Scientist: The target is a family 52 glycosyltransferase from Providencia heimbachae, possibly just one domain of it. The site is a helical stretch and the loops beside it, and the binder is an antibody Fv.

Target: DKTVSIFVGSRFKDILHTKNIENLESLITNIDNINSKYDSVIYLRHPRELSKNTFNMVEHHIETISEDYIYKLAKENNILNVIGFGSTCQLNVMNIPNVKIILLQTKLIRNDIVNSFSLFKNSNVSIYDID

Starting Fv: VH: QVQLQQSGADLVRPGASVKLSCTASGFSVKNYPTHWVKQRPEQGLEWIGRILLKKGRIKYAPKFQDKATLTADTSSNTAYLQLSSLTSEDTAVYYCGRLDVNASWGQGTTLTVSS VL: DIVMTQSQKLMSTSVGDRVSITCKASQIVENELAWYQQKPGQSPKPLIYLASRRFTGVPDRFTGSGSGTDFTLTINNVQSDDLADYFCLQQYDEPYTFGAGTKLELK

Predicted complex (target, then binder):
């Protein structure tokens, strides 16, 4: 019955279409809020993320690509939630049997990112509006 | 549902101070910036400032630096605007609100400063 | 401070018309421009954020366009409920500043 959750980070500069401090501070809060609904969320920071922003999640530093780490965890656990904004990592692991894909939606991400959510067809996927 | 409920209209004398309140529901004032805006017919809308308790950040527009004090109380989920040394120029409608993608404004508080 | 200029203070229109309300910034504000609607005795209602994106619940007949310094709010197929004041707001640099507003009324 063990459920493990991973928040896969993005290069936020690349997926957002705002630089406004109010929107960025609200987004950080909204990410923490939705992730607090899951037990023991592990944060995997995008290796090229330039910002120093932190979340209320334990950041885990891995020596492999995120997909390999996720595959290992899926073998070791009954259910693995992979939370993110529609990242390539989420696409690459979506067909692992006990992986649940959690897509976070916000008015602050680019439309082409949201449009790519259609690529998650035929997987165990949930979409949450975090605004 | 982000909502903000402001205190009722107030009539005060010049030279006094007043503290206007803005109670939030659907979010915590600790975690999101709360903004204050002044509206007068001749002067339009003027941004007073913003408070974000989570980061210990308070910012005032220069015009209001010596007039306004922004505070907030997490236990009552209420933001406050204190205005000091009131003059007739402070007669206005005051709004609190969020200015992010969940923008929402309170109903406004009319302040009248009259001798 | 960044000055936001709405050159038309009053615009007369008819139900069904297309109306364009402009807003010009004294400095580049990129896309950090919002539009608000206000009716007498009411607080401002959010319409557009980030120059062109509608807030939830705003009819698609409201569209925003522009970037940099020149911005336009377009109302297609004007309804009687759209008769109000319209303000732009820049959120690029503090202090945030509003346009003086454009009042939309019936002919």
């Amino acid at each position: 019955d063990k459920t493990v959750s991973i928040f896969v980070g993005s290069r936020f500069k690349d997926i957002l279409h705002t630089k406004n401090i109010e929107n960025l501070e609200s987004l950080i809060t909204n990410i923490d809020n939705i992730n607090s609904k899951y037990d023991s969320v592990i944060y995997l920071r995008h290796p090229r993320e330039l910002s120093k922003n932190t979340f209320n999640m334990v950041e885990h530093h891995i020596e492999t690509i995120s997909e390999d780490y996720i595959y290992k965890l899926a073998k070791e656990n009954n259910i693995l939630n992979v939370i993110g904004f529609g990242s390539t990592c989420q696409l690459n692991v979506m067909n692992i049997p006990n992986v649940k894909i959690i897509l976070l939606q916000t008015k602050l991400i680019r439309n082409d990112i949201v449009n790519s959510f259609s690529l998650f067809k035929n997987s165990n996927v949930s979409i949450y509006d975090i605004d | 549902q982000v909502q903000l409920q402001q205190s009722g209209a107030d009539l005060v004398r010049p030279g006094a101070s007043v503290k206007l309140s803005c109670t939030a529901s659907g979010f915590s004032v600790k975690n999101y910036p709360t903004h204050w805006v002044k509206q007068r017919p001749e002067q339009g809308l003027e941004w007073i400032g913003r408070i974000l308790l989570k980061k210990g950040r308070i910012k005032y527009a220069p015009k209001f630096q010596d007039k306004a004090t922004l505070t907030a109380d997490t236990s009552s989920n209420t933001a406050y605007l204190q205005l000091s040394s009131l003059t007739s120029e402070d007669t206005a409608v005051y709004y609190c609100g969020r200015l992010d993608v969940n923008a929402s404004w309170g109903q406004g508080t009319t302040l009248t400063v009259s001798s | 401070d960044i000055v936001m200029t709405q050159s038309q203070k009053l615009m007369s229109t008819s139900v069904g018309d297309r109306v364009s309300i402009t807003c010009k910034a004294s400095q580049i504000v990129e896309n950090e421009l919002a539009w608000y609607q206000q009716k007498p005795g009411q607080s401002p209602k959010p319409l557009i954020y980030l120059a062109s994106r509608r807030f939830t619940g705003v009819p698609d007949r409201f569209t925003g366009s522009g970037s940099g310094t020149d911005f336009t709010l377009t109302i297609n197929n004007v309804q009687s409920d759209d008769l109000a004041d319209y303000f732009c707001l820049q959120q690029y640099d503090e202090p945030y500043t509003f346009g003086a507003g454009t009042k939309l009324e019936l002919k």

Colleague: All structures and binding outcomes here are computed, not measured. Numbering runs sequentially along each chain, not by an antibody scheme. Each mutant is compared with the reference, our best design so far.

Scientist: Would VH V101->E be expected to raise or lower binding?

Colleague: It is predicted to lower it sharply. This CDR-H3 valine rests against target K107, L108 and D131, with its backbone hydrogen-bonded to N23. The mutant has no reliable pose, perhaps because glutamate puts a charge beside greasy L108 and acidic D131.

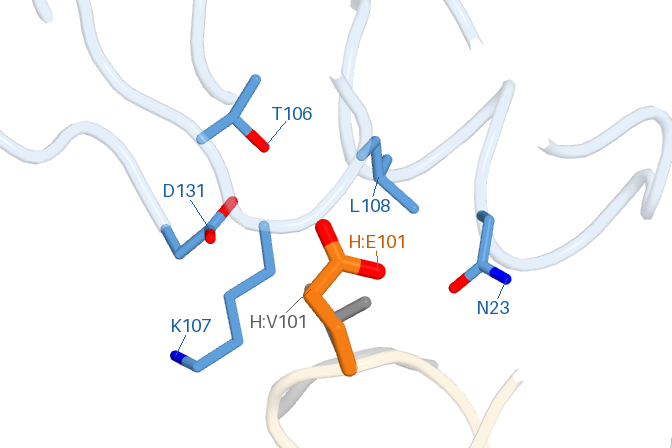
VH V101->E laid onto the earlier pose near target N23, K107, L108 and D131, with the old side chain gray, the new orange and target residues blue. Here and below, any dashes link polar atoms that lie close in one sampled model; the discussion ignores those that don't recur across predictions.

Scientist: I can only afford improvements. Does VL E32->L qualify?

Colleague: It doesn't; predicted binding plunges. This CDR-L1 glutamate hydrogen-bonds to target T18 and the backbone of K19 and N20. Leucine's side chain cannot do that, which may be why the model no longer places the Fv with confidence.

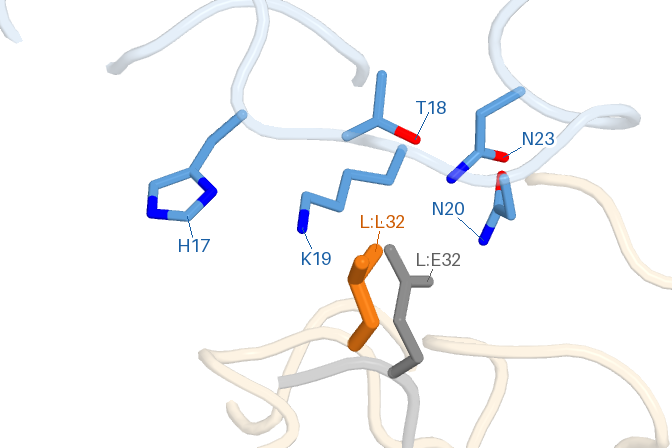
VL E32->L beside target T18, K19 and N20.

Scientist: Is a mutant with VH N31->T, Y32->Q and V101->K predicted to bind more tightly?

Colleague: No; predicted binding is far weaker, and the pose is uncertain. In the reference, VH N31 touches target T29, while VH Y32 lies against S26 and T29 and hydrogen-bonds to N30 and N33. Losing that ring or charging the valine's position could each be costly.

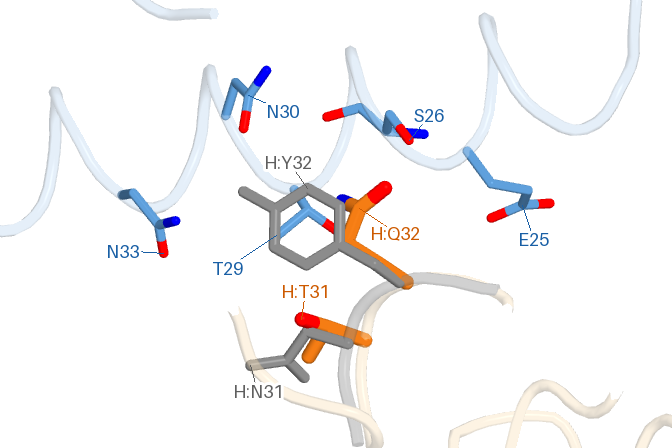
VH Y32->Q and N31->T laid onto the earlier pose near target S26, T29, N30 and N33.

Scientist: Which way would VH N102->G move predicted binding?

Colleague: Neither way, most likely. The asparagine leans on target D131, and glycine makes no lasting contact, so that touch seems dispensable. The reference stays.

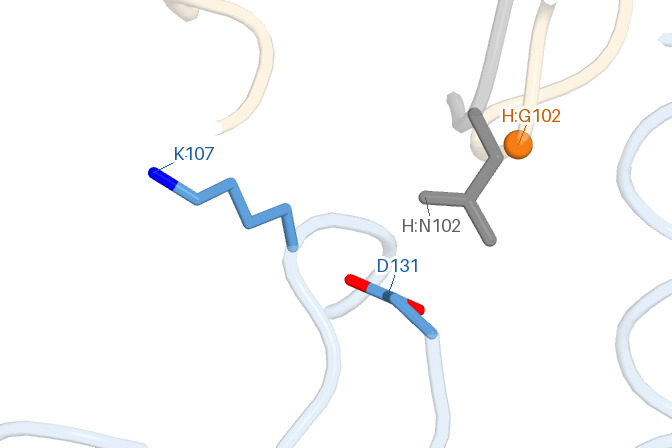
VH N102->G near target K107 and D131.

Scientist: Do VH K54->M and R57->L with VL Q91->R earn a place?

Colleague: They don't; predicted binding falls steeply, leaving no trustworthy pose. VH K54 hydrogen-bonds to target T29, VH R57 only grazes I21 and E25, and the VL Q91 backbone bonds to N20. Methionine gives up a hydrogen-bond donor and arginine may crowd N20, but the effects can't be separated.

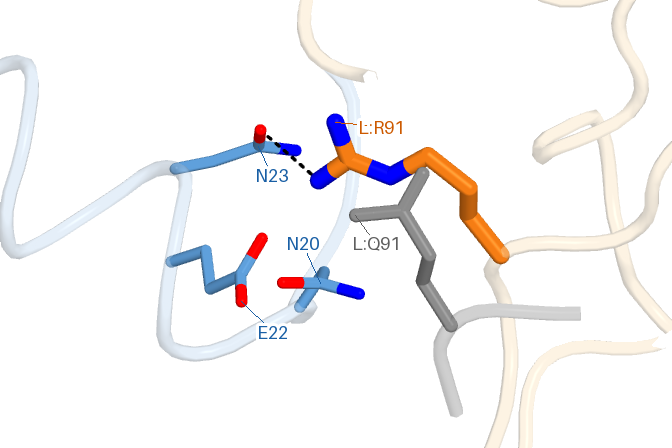
VL Q91->R near target N20, E22 and N23.

Scientist: Is modelled binding tighter with VH L52->N and V101->T plus VL E32->D?

Colleague: No, it is predicted to be much weaker, with no clear docking position. VH L52 normally lies against target E25. Both VH swaps make a nonpolar contact more polar, and the shorter aspartate may not reach the target's T18 to N20 loop. Any of these could matter.

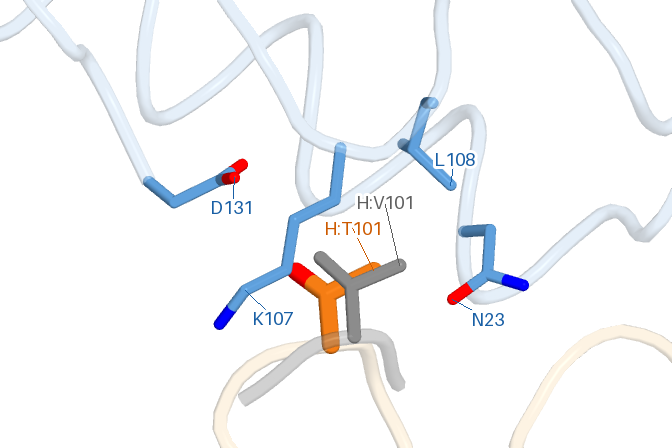
VH V101->T near target N23, K107, L108 and D131.

Scientist: Is VH P33->M predicted to raise or lower binding?

Colleague: Raise it, most likely. Like proline, this CDR-H1 methionine sits against target E22, but now the backbones of VH L99 and D100 also hydrogen-bond to E22. VL E94 no longer lies close to that like charge, although VH D100 does. A flexible, nonpolar side chain may let the loops settle better around E22. This becomes the reference.

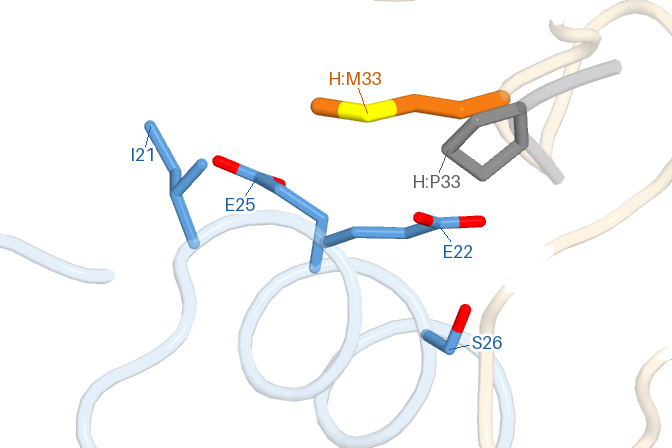
VH P33->M near target I21, E22, E25 and S26.

Scientist: Does the combination of VH K30->R, N31->D and L99->F qualify?

Colleague: It does; predicted binding goes up. VH position 30 has no stable contact either way, D31 keeps the backbone bond to target T29, and F99 keeps the one to E22. VH D100 regains a contact with target N23 that the previous swap removed. These small shifts don't really explain the gain or single out a swap. All three join VH M33 in the reference.

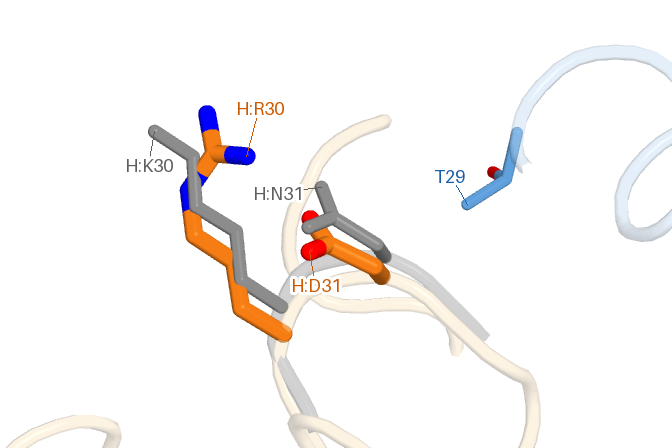
VH N31->D and K30->R near target T29.

Scientist: Are VH K55->R and F99->P with VL Y96->R expected to tighten binding?

Colleague: No; modelled binding is far weaker and the pose unresolved. In this reference, VH K55 forms a salt bridge with target E25 and VL Y96 hydrogen-bonds to N20. Proline lacks the backbone NH that VH F99 presumably offers target E22, making it a suspect, though an unproven one.

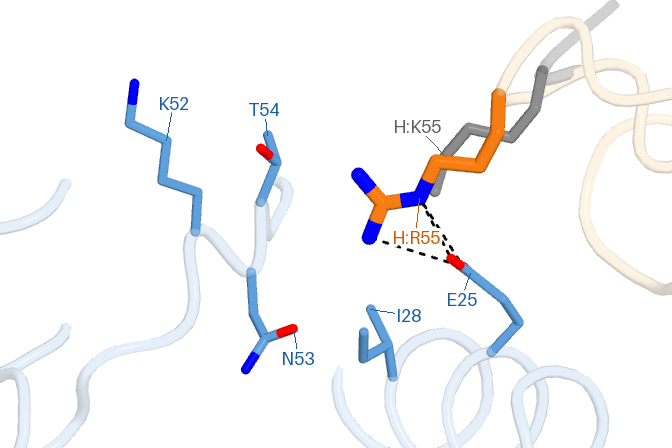
VH K55->R near target E25, I28 and K52.

Scientist: Would VL R53->A send computed binding up or down?

Colleague: Neither; it would likely be unchanged. This CDR-L2 arginine hydrogen-bonds to target H17, N111 and the K107 backbone. Alanine loses all that, while VL T56 picks up a bond to K107. Perhaps polar bonds here are worth little more than bonds to water. We keep arginine.

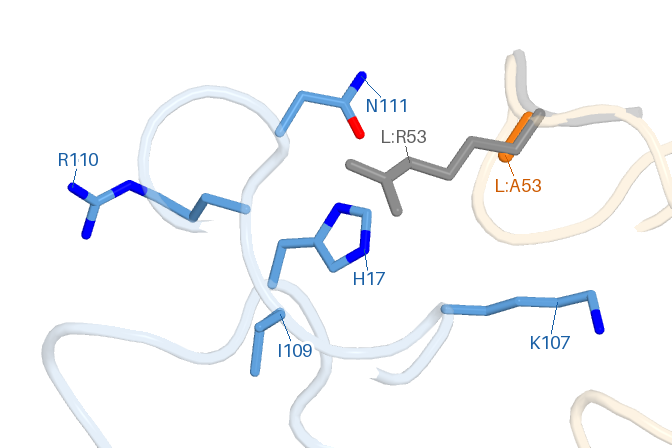
VL R53->A near target H17, K107 and N111.

Scientist: Are VH L52->E and R57->Y with VL Y49->H worth paying for?

Colleague: No; predicted binding goes down. VH E52 puts a negative charge beside target E25, and tyrosine loses the salt bridge VH R57 makes with E25 in this reference. VL H49 still touches target K107, but VH D31 and K54 lose their bonds to T29. Poorer charge matching around E25 is a plausible cause.

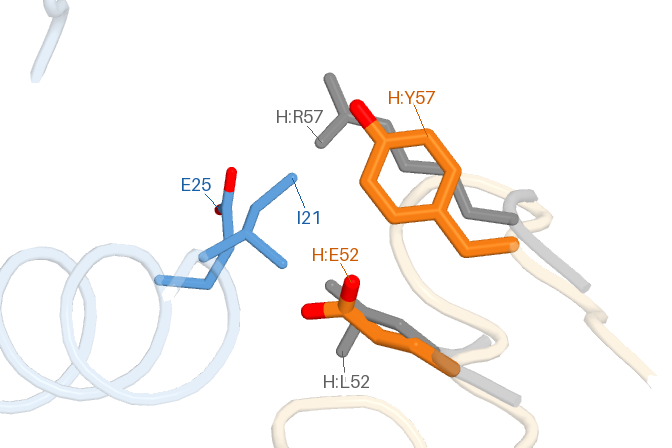
VH L52->E and R57->Y near target I21 and E25.

Scientist: Is the mutant with VH D31->F, VH F99->R and VL N31->S expected to hold on more tightly?

Colleague: No, far more weakly by prediction, and without a dependable pose. The original residues hydrogen-bond to target T29, E22 and H17, respectively. The VH bonds come from the backbone, so new side chains might disturb them by reshaping the loops, but that is a guess.

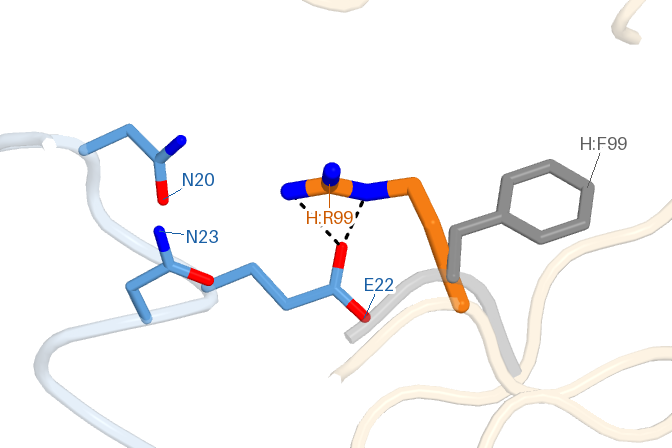
VH F99->R near target N20, E22 and N23.

Scientist: What would you expect from VH Y32->M and F99->G with VL Y96->F?

Colleague: Predicted binding is much lower, and the model can't settle on a pose. The tyrosine swaps remove hydroxyls from residues that bond to target N30, N33 and N20, and glycine may loosen CDR-H3 beside E22. The blame can't be divided.

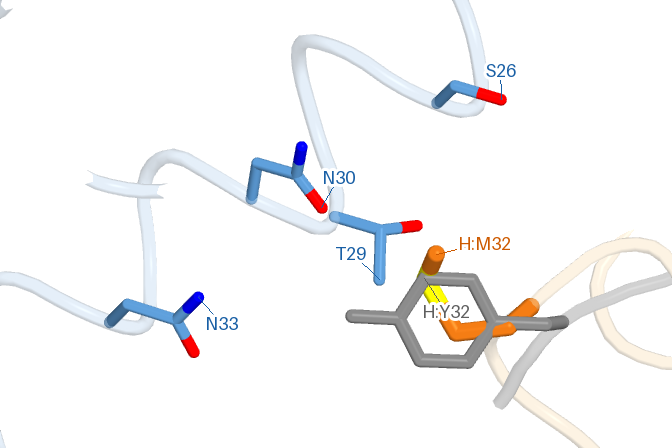
VH Y32->M near target S26, T29, N30 and N33.

Scientist: Does VH Y32->D make the cut?

Colleague: It doesn't; predicted binding drops heavily and the placement becomes unreliable. This swap isolates the tyrosine. Aspartate probably can neither cover target S26 and T29 nor reach N30 and N33, which fits the glutamine and methionine mutants too.

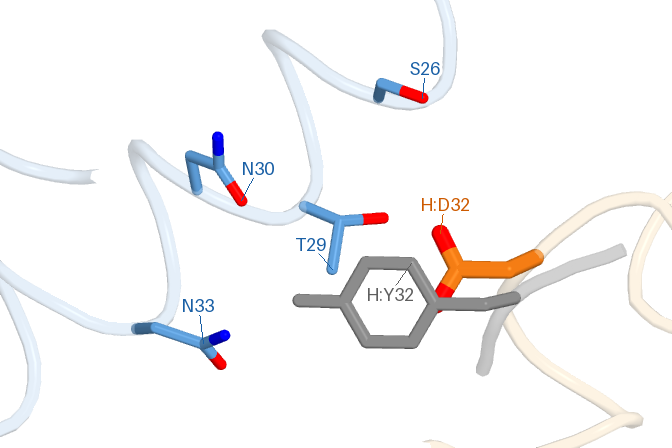
VH Y32->D near target S26, T29, N30 and N33.

Scientist: Is modelled binding tighter with VH R57->L plus VL N31->S and R53->Q?

Colleague: No, predicted binding is essentially unchanged. VH L57 gives up the salt bridge to target E25, VL S31 loses the bond to the H17 backbone, and VL Q53 merely rests against H17. VH K55 adds contact with E25 and VL E32 with T18, possibly compensating. So the same VH L57 and VL S31 probably don't explain the earlier drops on their own. The reference stands.

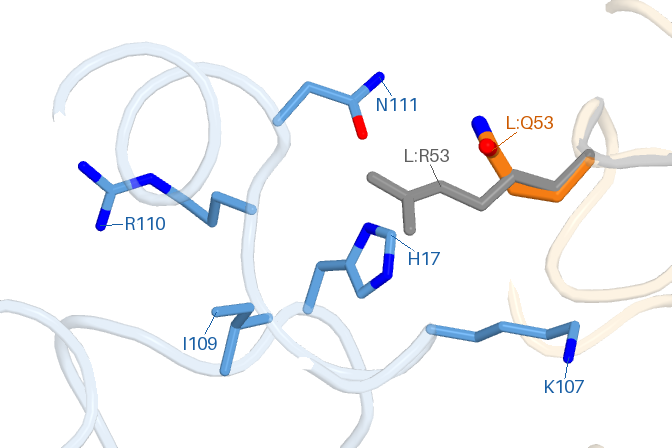
VL R53->Q near target H17, K107 and N111.

Scientist: Would VH L52->I and N102->H with VL E94->S be expected to raise or lower binding?

Colleague: They are predicted to lower it greatly. VH I52 loses leucine's contact with target E25, VH H102 still touches D131, and VL S94 loses a faint brush with I21. VH R50 and VL Y96 engage target E22, but the bonds from VH Y32 to N33, K54 to T29 and F99 to E22 disappear. The interface seems to shift, though no single swap can be blamed.

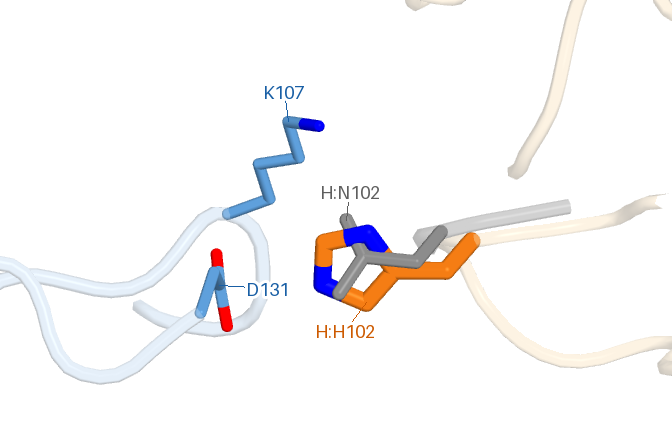
VH N102->H near target K107 and D131.

Scientist: Does VH Y32->L with VL N31->T and E32->L count as an improvement?

Colleague: It doesn't; predicted binding falls a long way, with no convincing pose. Leucine side chains can't replace VH Y32's bonds to the target helix or VL E32's to the loop before it. VL E32->L is already damaging alone, so we learn little about the threonine.

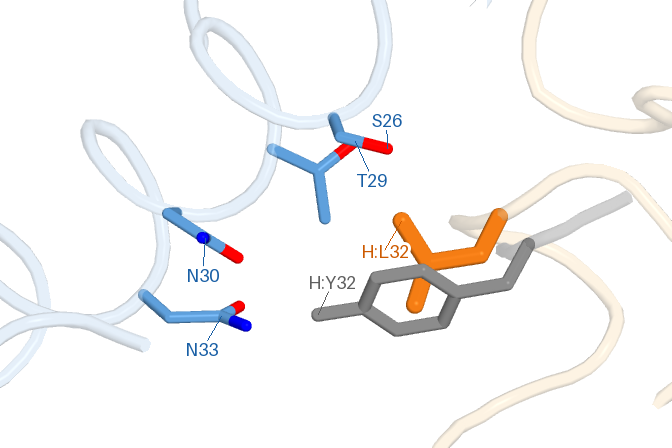
VH Y32->L near target S26, T29, N30 and N33.

Scientist: Which design comes out best overall?

Colleague: The one carrying VH K30->R, N31->D, P33->M and L99->F. It has a confidently modelled interface and is predicted to bind far better than the start.

Its sequence: VH: QVQLQQSGADLVRPGASVKLSCTASGFSVRDYMTHWVKQRPEQGLEWIGRILLKKGRIKYAPKFQDKATLTADTSSNTAYLQLSSLTSEDTAVYYCGRFDVNASWGQGTTLTVSS VL: DIVMTQSQKLMSTSVGDRVSITCKASQIVENELAWYQQKPGQSPKPLIYLASRRFTGVPDRFTGSGSGTDFTLTINNVQSDDLADYFCLQQYDEPYTFGAGTKLELK

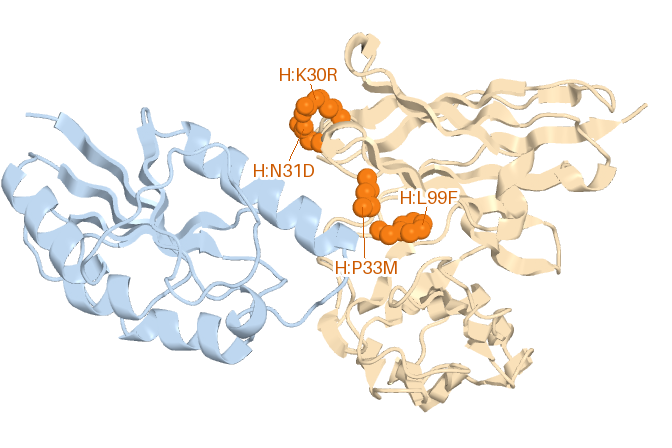
The whole final complex, with the target pale blue, the binder pale orange and side chains that differ from the start as orange spheres.

Scientist: What does this target want from a binder?

Colleague: The predictions favor a tyrosine at VH 32 lying along the target helix, a small nonpolar valine at VH 101 against L108, and a glutamate at VL 32 bonding to the T18 to N20 loop. They favor methionine over proline at VH 33, against target I21 and E22, with the CDR-H3 backbone bonding to E22. With less certainty, since these changed only in groups, they favor phenylalanine at VH 99, and leucine at VH 52 with positive charge nearby for target E25.

VH 57 and 102 and VL 31 and 53 look more tolerant, though no swap there gives a predicted gain. The predictions argue against charge at VH 101, an acid facing target E25, and giving up the hydrogen bonds of VH Y32 or VL E32.